An arginine, set midway along a helix crowded with positive charges, marks the binding site on a plasmid stabilization protein from Coriobacteriales. The binder is an antibody Fv. Nothing here has been tested at the bench: structures and effects on binding are all predictions.

Target: MERHEVVLAPSVIAAMASITSKDDARRVRRRLEALAFAPHMGMVYDPAYDSARPPHEVLVTFAGHFGIYYTFDEEADEVHVEYLEDSRRDPMGKFQR

Starting design: VH: QVQLVQSGAEVKKPGASVKVSCKASGYTFTSGDAHWVRQAPGQGLEWMGRIFLYTGNAKYAPRLQDRVTMTRDTSTSTVYMELSSLRSEDTAVYYCARDDILRGPMKYWGQGTTVTVSS VL: DVVMTQSPLSLPVTLGQPASISCKSSQSLQDEDGFTYLNWFQQRPGQSPRRLIYEVSKRASGVPDRFSGSGSGTDFTLKISRVEAEDVGVYYCMQDAQDPDTFGQGTRLEIK

Modelled complex:
Amino acid sequence: MERHEVVLAPSVIAAMASITSKDDARRVRRRLEALAFAPHMGMVYDPAYDSARPPHEVLVTFAGHFGIYYTFDEEADEVHVEYLEDSRRDPMGKFQR
Amino acid sequence: QVQLVQSGAEVKKPGASVKVSCKASGYTFTSGDAHWVRQAPGQGLEWMGRIFLYTGNAKYAPRLQDRVTMTRDTSTSTVYMELSSLRSEDTAVYYCARDDILRGPMKYWGQGTTVTVSS
Amino acid sequence: DVVMTQSPLSLPVTLGQPASISCKSSQSLQDEDGFTYLNWFQQRPGQSPRRLIYEVSKRASGVPDRFSGSGSGTDFTLKISRVEAEDVGVYYCMQDAQDPDTFGQGTRLEIK
Repeated sequence: MERHEVVLAPSVIAAMASITSKDDARRVRRRLEALAFAPHMGMVYDPAYDSARPPHEVLVTFAGHFGIYYTFDEEADEVHVEYLEDSRRDPMGKFQR
Repeated sequence: QVQLVQSGAEVKKPGASVKVSCKASGYTFTSGDAHWVRQAPGQGLEWMGRIFLYTGNAKYAPRLQDRVTMTRDTSTSTVYMELSSLRSEDTAVYYCARDDILRGPMKYWGQGTTVTVSS
Repeated sequence: DVVMTQSPLSLPVTLGQPASISCKSSQSLQDEDGFTYLNWFQQRPGQSPRRLIYEVSKRASGVPDRFSGSGSGTDFTLKISRVEAEDVGVYYCMQDAQDPDTFGQGTRLEIK
């Protein structure tokens, strides 16, 4: 199976660096690696509230309580990870960075 | 091309301290952990500790925790390891190593810094 | 601390022949999700360590496919299918399942 390039937005890199739980960081890393091989595994993200809606359509997959929000660029053959959010955080604070 | 470049060799007397630096380039500095690993002449690798670069929090090997301090300076992309109360058995090559946040521990290694402790 | 025990400590091998290095941990390196945190490093004479394998069997980028890792729980093996001259060096297993991270004692591979 072909491995696709995974491109992380700067905010995603910062979010990953802020994970202090070794287990949580490992779950996120493993899910990102899985996306490299299966970029269509996620579901279209359809939030319950407009305040939790990102500015354009994204796919979501979960690594424990972390949501990984991404798009697949068919032309570039790349996975673009745009947000990484702790699902336990206040919805009003998500995607506002 | 990720590169870790360490400070130069040091010669110290027993009881002194040494501070070794490790500068990163070609890579976002704050992702993952940085580790320090040392190797005494003719011996194996000994993990000294790690520093979580985003927060600056560190964990140290229990054998060294009362003598070692690890810090980072995000503005210069540099991590530091300071070892105090040096003894002759601290003579070793000191390596910094960095995780790949996607692909596991200690993917990148510095060139090593020789620290010699002699009277 | 998790104790990592390698065998053999010295491994003379004929060029072109296979080599096998064992690493045993004093406790399971498997997490609650079934993943296992055992890594292999190579140190050529006069060089810094280089990562070969992570998570038991995952080859680091740029590592030739003649290197393979296997094992589970507490018993792990690094295999080189055909030893080449450039493989001379010391090989270390390392666990990062439990703090502190710990290395095996090293296995010196030499061409006989």

Binder residues carry HC or LC, for heavy or light chain, and unlabelled residues are the target's. Numbering is sequential along each chain and follows no antibody scheme.

That central arginine is Arg26. At the start it forms a salt bridge with LC Asp96, while other LC carboxylates pair with Lys22, Arg27 and Arg30. The HC loops rest against Met16, Ala17 and Leu32.

The first candidate has valine in place of HC Ile101 and tyrosine in place of LC Asp31, and it ranks level with the start. The smaller valine, in CDR-H3, still reaches Met16. In CDR-L1, the tyrosine gives up a salt bridge to Arg30, lies against Lys22, Asp23 and Arg26, and hydrogen-bonds to Asp23. Gains and losses may cancel, and neither edit is kept.

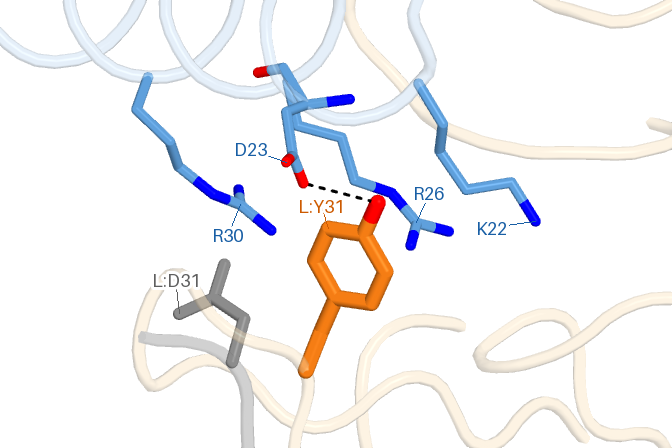
Tyrosine (orange) in place of LC Asp31 (gray), with the target's Lys22, Asp23, Arg26 and Arg30 in blue. Dashes in these pictures mark polar contacts in a single prediction; a bond that most other predictions lack is treated as absent in the text.

Histidine in place of HC Thr28, tyrosine in place of LC Phe35 and proline in place of LC Asp96 are together predicted to be tolerated. The histidine finds Ile13, and the tyrosine covers Arg30 as phenylalanine does. The proline, in CDR-L3, loses the Arg26 salt bridge but preserves backbone hydrogen bonds to Lys22 and Arg26. The start remains the running best.

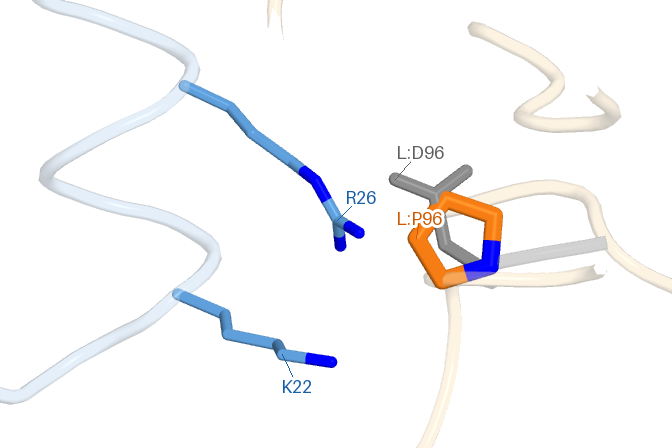
Proline in place of LC Asp96, with Lys22 and Arg26.

Proline in place of LC Tyr37 leaves predicted affinity about the same. This CDR-L1 position still touches Arg26 but no longer hydrogen-bonds to Arg30. A new salt bridge from LC Glu55 to Arg30 may compensate. The edit is set aside.

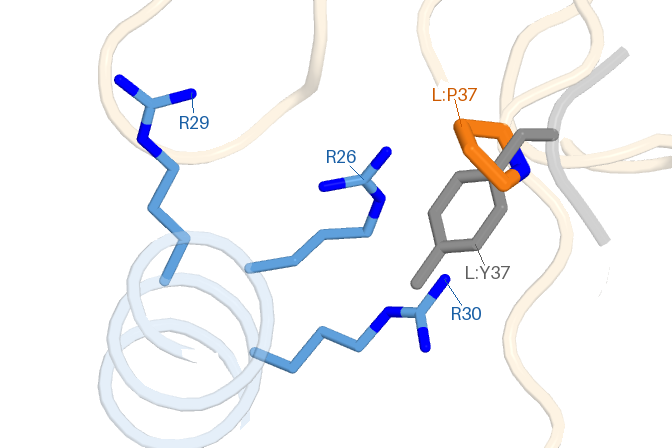
Proline in place of LC Tyr37, with Arg26, Arg29 and Arg30.

With asparagine in place of HC Phe52, isoleucine in place of HC Gly104 and proline in place of LC Tyr37, the next candidate ranks higher and becomes the running best. The asparagine, in CDR-H2, gives up the ring's contact with Ala17 and only grazes Thr20. The isoleucine lies against Arg29, where glycine has no steady partner, and HC Leu102 moves from Leu32 to join it. The proline again touches Arg26. Since it is neutral alone, the gain probably involves the HC edits.

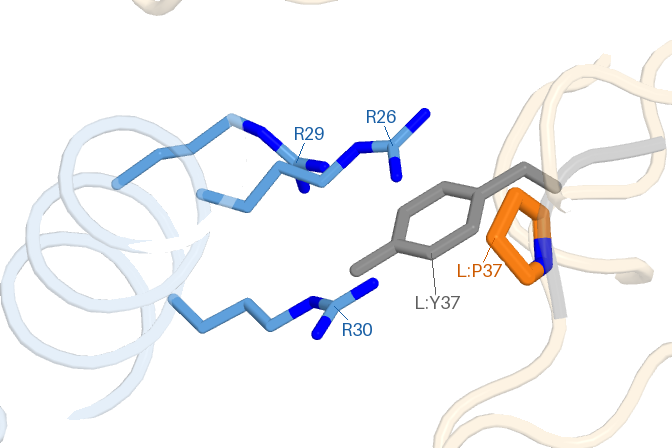
Proline in place of LC Tyr37 in the combined candidate, with Arg26, Arg29 and Arg30.

Putting glycine back in place of HC Ile104 makes little difference to the ranking. Contact with Arg29 fades, but HC Leu102 returns to Leu32 and HC Asn52 hydrogen-bonds to the Ala17 backbone. The loops seem to have comparable alternative arrangements. The running best keeps its isoleucine.

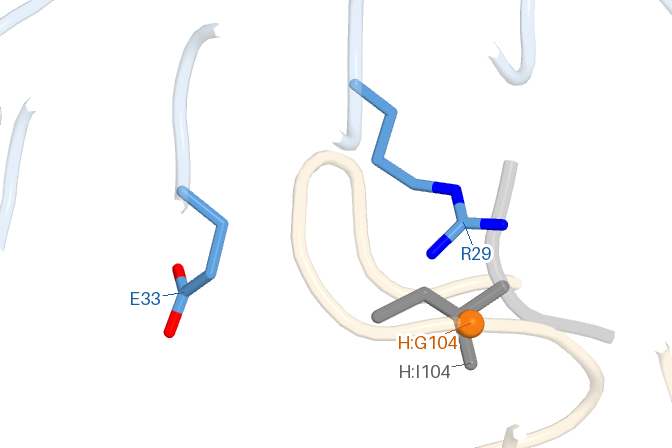
Glycine in place of HC Ile104, with Arg29 and Glu33.

With lysine in place of HC Ser31 and tyrosine in place of LC Asp31, predicted affinity falls sharply, and both edits are dropped. In the running best, the serine brushes Ala17 and the aspartate pairs with Arg30. The new complex cannot be modelled reliably, so its contacts are unknown. Adding positive charge and removing negative charge plausibly suits this basic site poorly, but neither edit can be blamed alone.

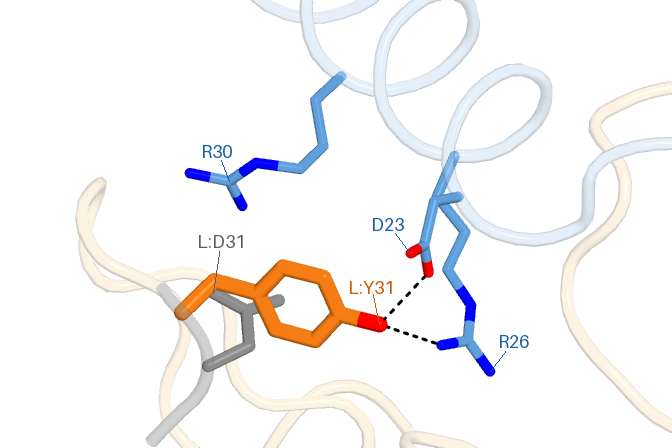
Tyrosine in place of LC Asp31, with Asp23, Arg26 and Arg30.

Glutamate in place of LC Asp96 is predicted to be tolerated. The longer acid keeps the salt bridge and backbone hydrogen bond to Arg26, and adds a backbone hydrogen bond to Lys22. Either length apparently fits, and aspartate stays.

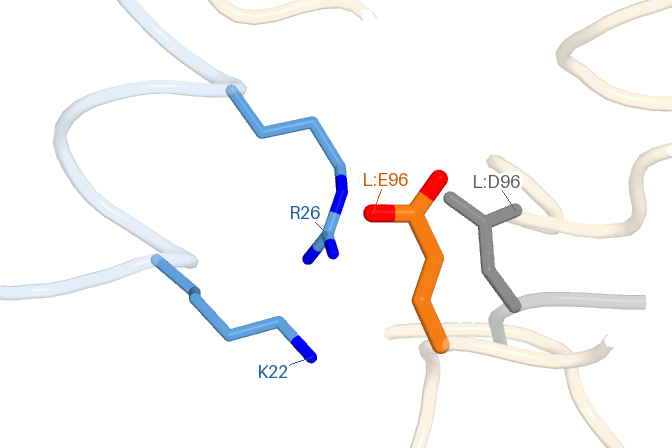
Glutamate in place of LC Asp96, with Lys22 and Arg26.

Glutamine in place of LC Asp96 underperforms in silico and is not kept. No dependable binding geometry emerges, but a neutral amide cannot form the salt bridge to Arg26. Charge may be only part of the explanation, because uncharged proline is tolerated here alongside other edits to the starting design.

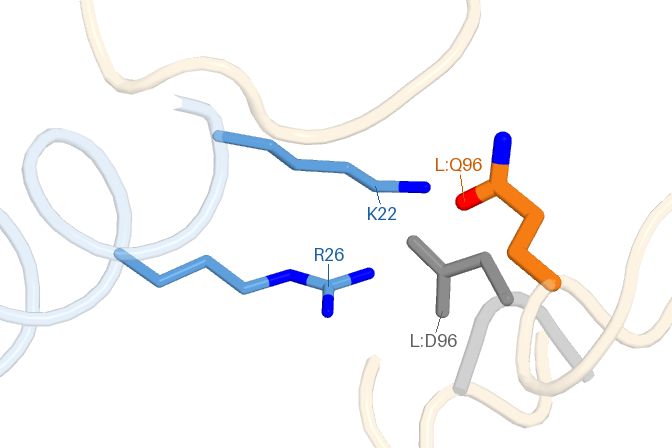
Glutamine in place of LC Asp96, with Lys22 and Arg26.

A candidate with leucine in place of HC Thr55 and tyrosine in place of LC Asp33 is predicted to bind more tightly, and both edits carry forward. In CDR-H2, threonine's contact with Thr20 gives way to leucine's with Ser18, while HC Tyr54 gains Ala14 and HC Asn52 bonds to the Ala17 backbone. The new tyrosine trades a salt bridge with Arg27 for a hydrogen bond, rests against Asp23 and Arg27, and makes a backbone hydrogen bond to Arg30.

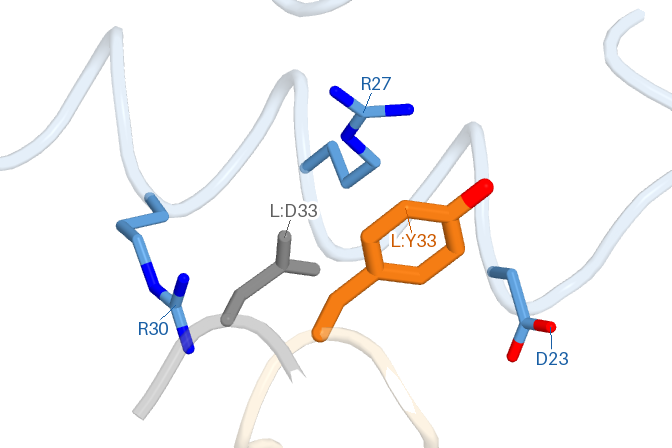
Tyrosine in place of LC Asp33, with Asp23, Arg27 and Arg30.

Restoring threonine in place of HC Leu55 gives a candidate that ranks lower. The threonine makes no lasting contact, and HC Tyr54 loses Ala14. This single edit shows that leucine contributes, probably by reaching Ser18 and helping seat the neighbouring ring. Leucine stays.

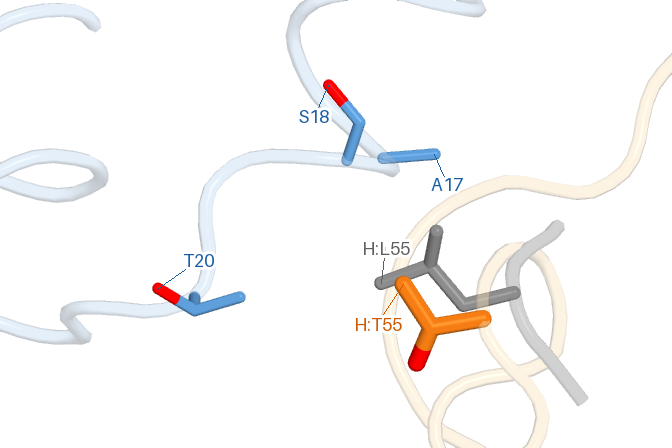
Threonine in place of HC Leu55, with Ala17, Ser18 and Thr20.

Serine in place of LC Thr36 is predicted to be advantageous and joins the running best. Neither residue touches the target steadily, so direct contacts do not explain the gain. The effect may be indirect: LC Tyr54 gains a hydrogen bond to Glu33, and LC Phe35 loses contact with Arg26 and Arg27.

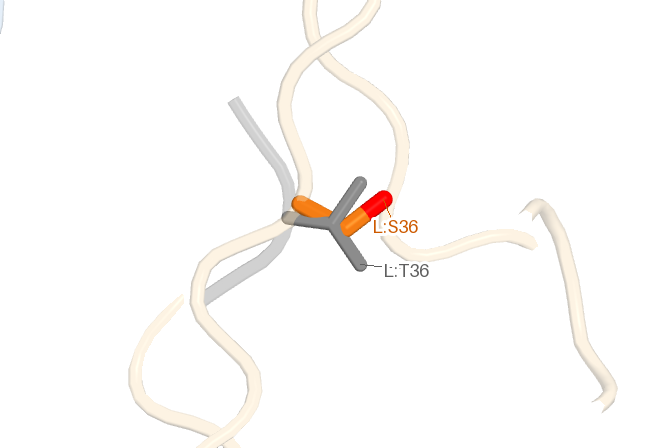
Serine in place of LC Thr36, with no target residue near enough to draw.

With valine in place of HC Ile101 and aspartate in place of LC Tyr33, predicted affinity rises, giving a new running best. The valine keeps Ile13 and releases Leu8. The aspartate still lies against Arg27 and forms salt bridges with it and Arg30. Charge pairing is a plausible cause, though the edits are not separated.

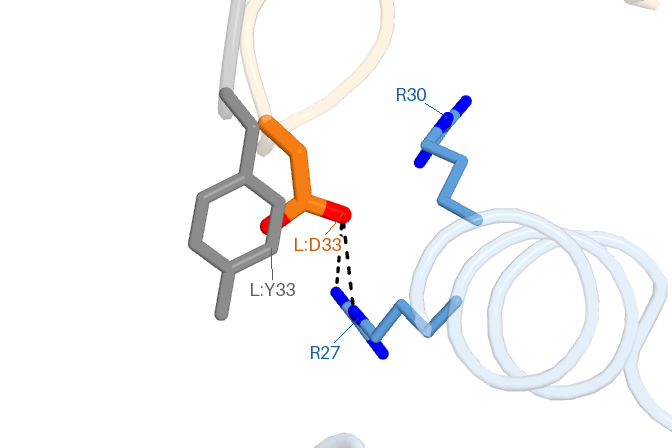
Aspartate in place of LC Tyr33, with Arg27 and Arg30.

Tryptophan in place of both LC Asp33 and LC Ala97 yields a candidate predicted to bind more weakly, so neither is retained. LC Trp33 leans on Asp23 and Arg27 but forfeits the salt bridges, and LC Glu32 also loses its pairing with Arg27. LC Trp97, like alanine, scarcely reaches Arg26. The added bulk apparently fails to repay the lost charge pairs.

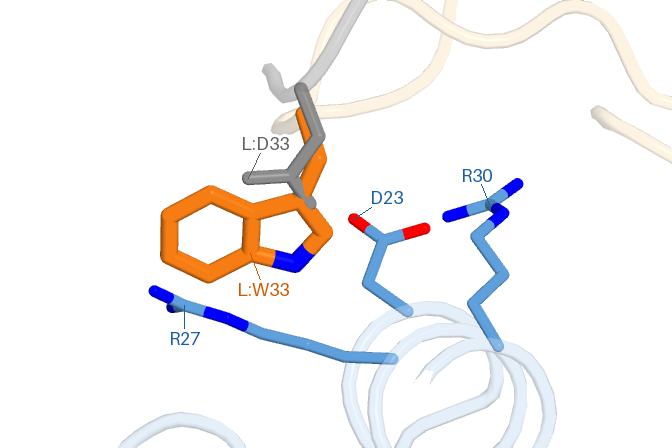
Tryptophan in place of LC Asp33, with Asp23, Arg27 and Arg30.

A candidate with aspartate in place of HC Asn52 and tyrosine in place of HC Arg103 ranks far lower and is discarded. The aspartate loses the hydrogen bond to the Ala17 backbone. The tyrosine still touches Met16, but lacks arginine's contact with Ala25 and its hydrogen bonds to the Met16 and Ile19 backbone. Carbonyls exposed at a helix end are good acceptors, so losing well-placed donors is a likely cause, with each edit's share unknown.

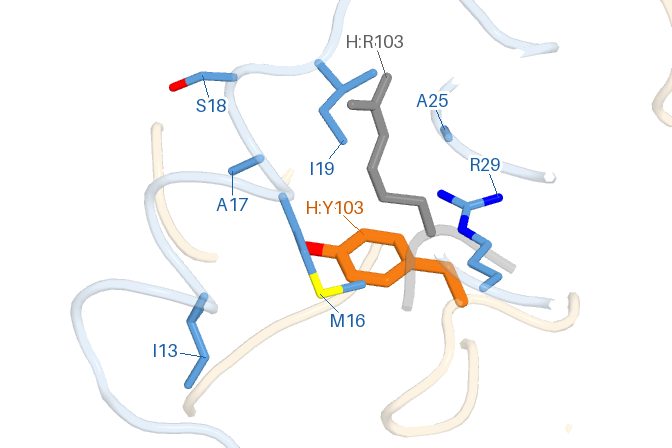
Tyrosine in place of HC Arg103, with target residues including Met16, Ala17, Ile19 and Ala25.

Isoleucine in place of HC Leu55 leaves predicted affinity essentially unchanged. Both isomers lie against Ser18, suggesting that nonpolar bulk matters more than branching. The running best keeps leucine.

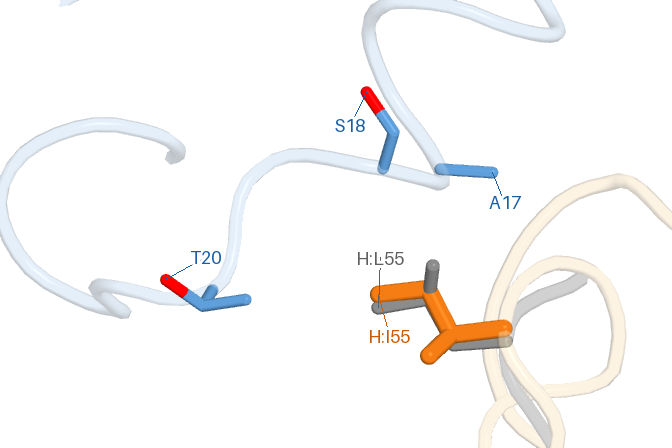
Isoleucine in place of HC Leu55, with Ala17, Ser18 and Thr20.

The overall best is the candidate that brings in HC Val101 and restores LC Asp33. It differs from the start by HC Asn52, HC Leu55, HC Val101, HC Ile104, LC Ser36 and LC Pro37. It far outperforms the start in silico, and its interface is modelled with confidence.

Final design: VH: QVQLVQSGAEVKKPGASVKVSCKASGYTFTSGDAHWVRQAPGQGLEWMGRINLYLGNAKYAPRLQDRVTMTRDTSTSTVYMELSSLRSEDTAVYYCARDDVLRIPMKYWGQGTTVTVSS VL: DVVMTQSPLSLPVTLGQPASISCKSSQSLQDEDGFSPLNWFQQRPGQSPRRLIYEVSKRASGVPDRFSGSGSGTDFTLKISRVEAEDVGVYYCMQDAQDPDTFGQGTRLEIK

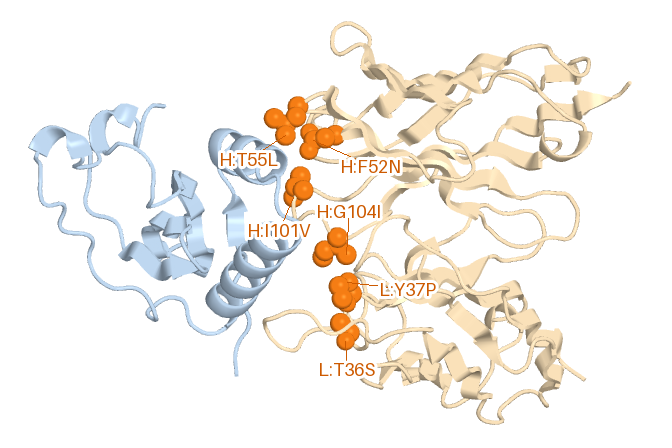
The final complex, with the target pale blue, the binder pale orange and side chains that differ from the start as orange spheres.

Against this target, the predictions favor an acidic LC facing the basic helix. LC Asp31, LC Glu32 and LC Asp33 meet Arg27 and Arg30, aspartate or glutamate at LC 96 meets Arg26, and LC Asp99 and LC Asp101 meet Lys22. On the other chain, they favor hydrogen-bond donors, HC Asn52 and HC Arg103, for the backbone from Met16 to Ile19, and leucine or isoleucine at HC 55 against Ser18. Aliphatic CDR-H3 residues cover Ile13 and Arg29, although HC 104 also accepts glycine. The predictions disfavor threonine at HC 55, glutamine at LC 96, and combinations that remove both HC donors or that trade a CDR-L1 acid for an aromatic ring while adding lysine at HC 31 or tryptophan at LC 97.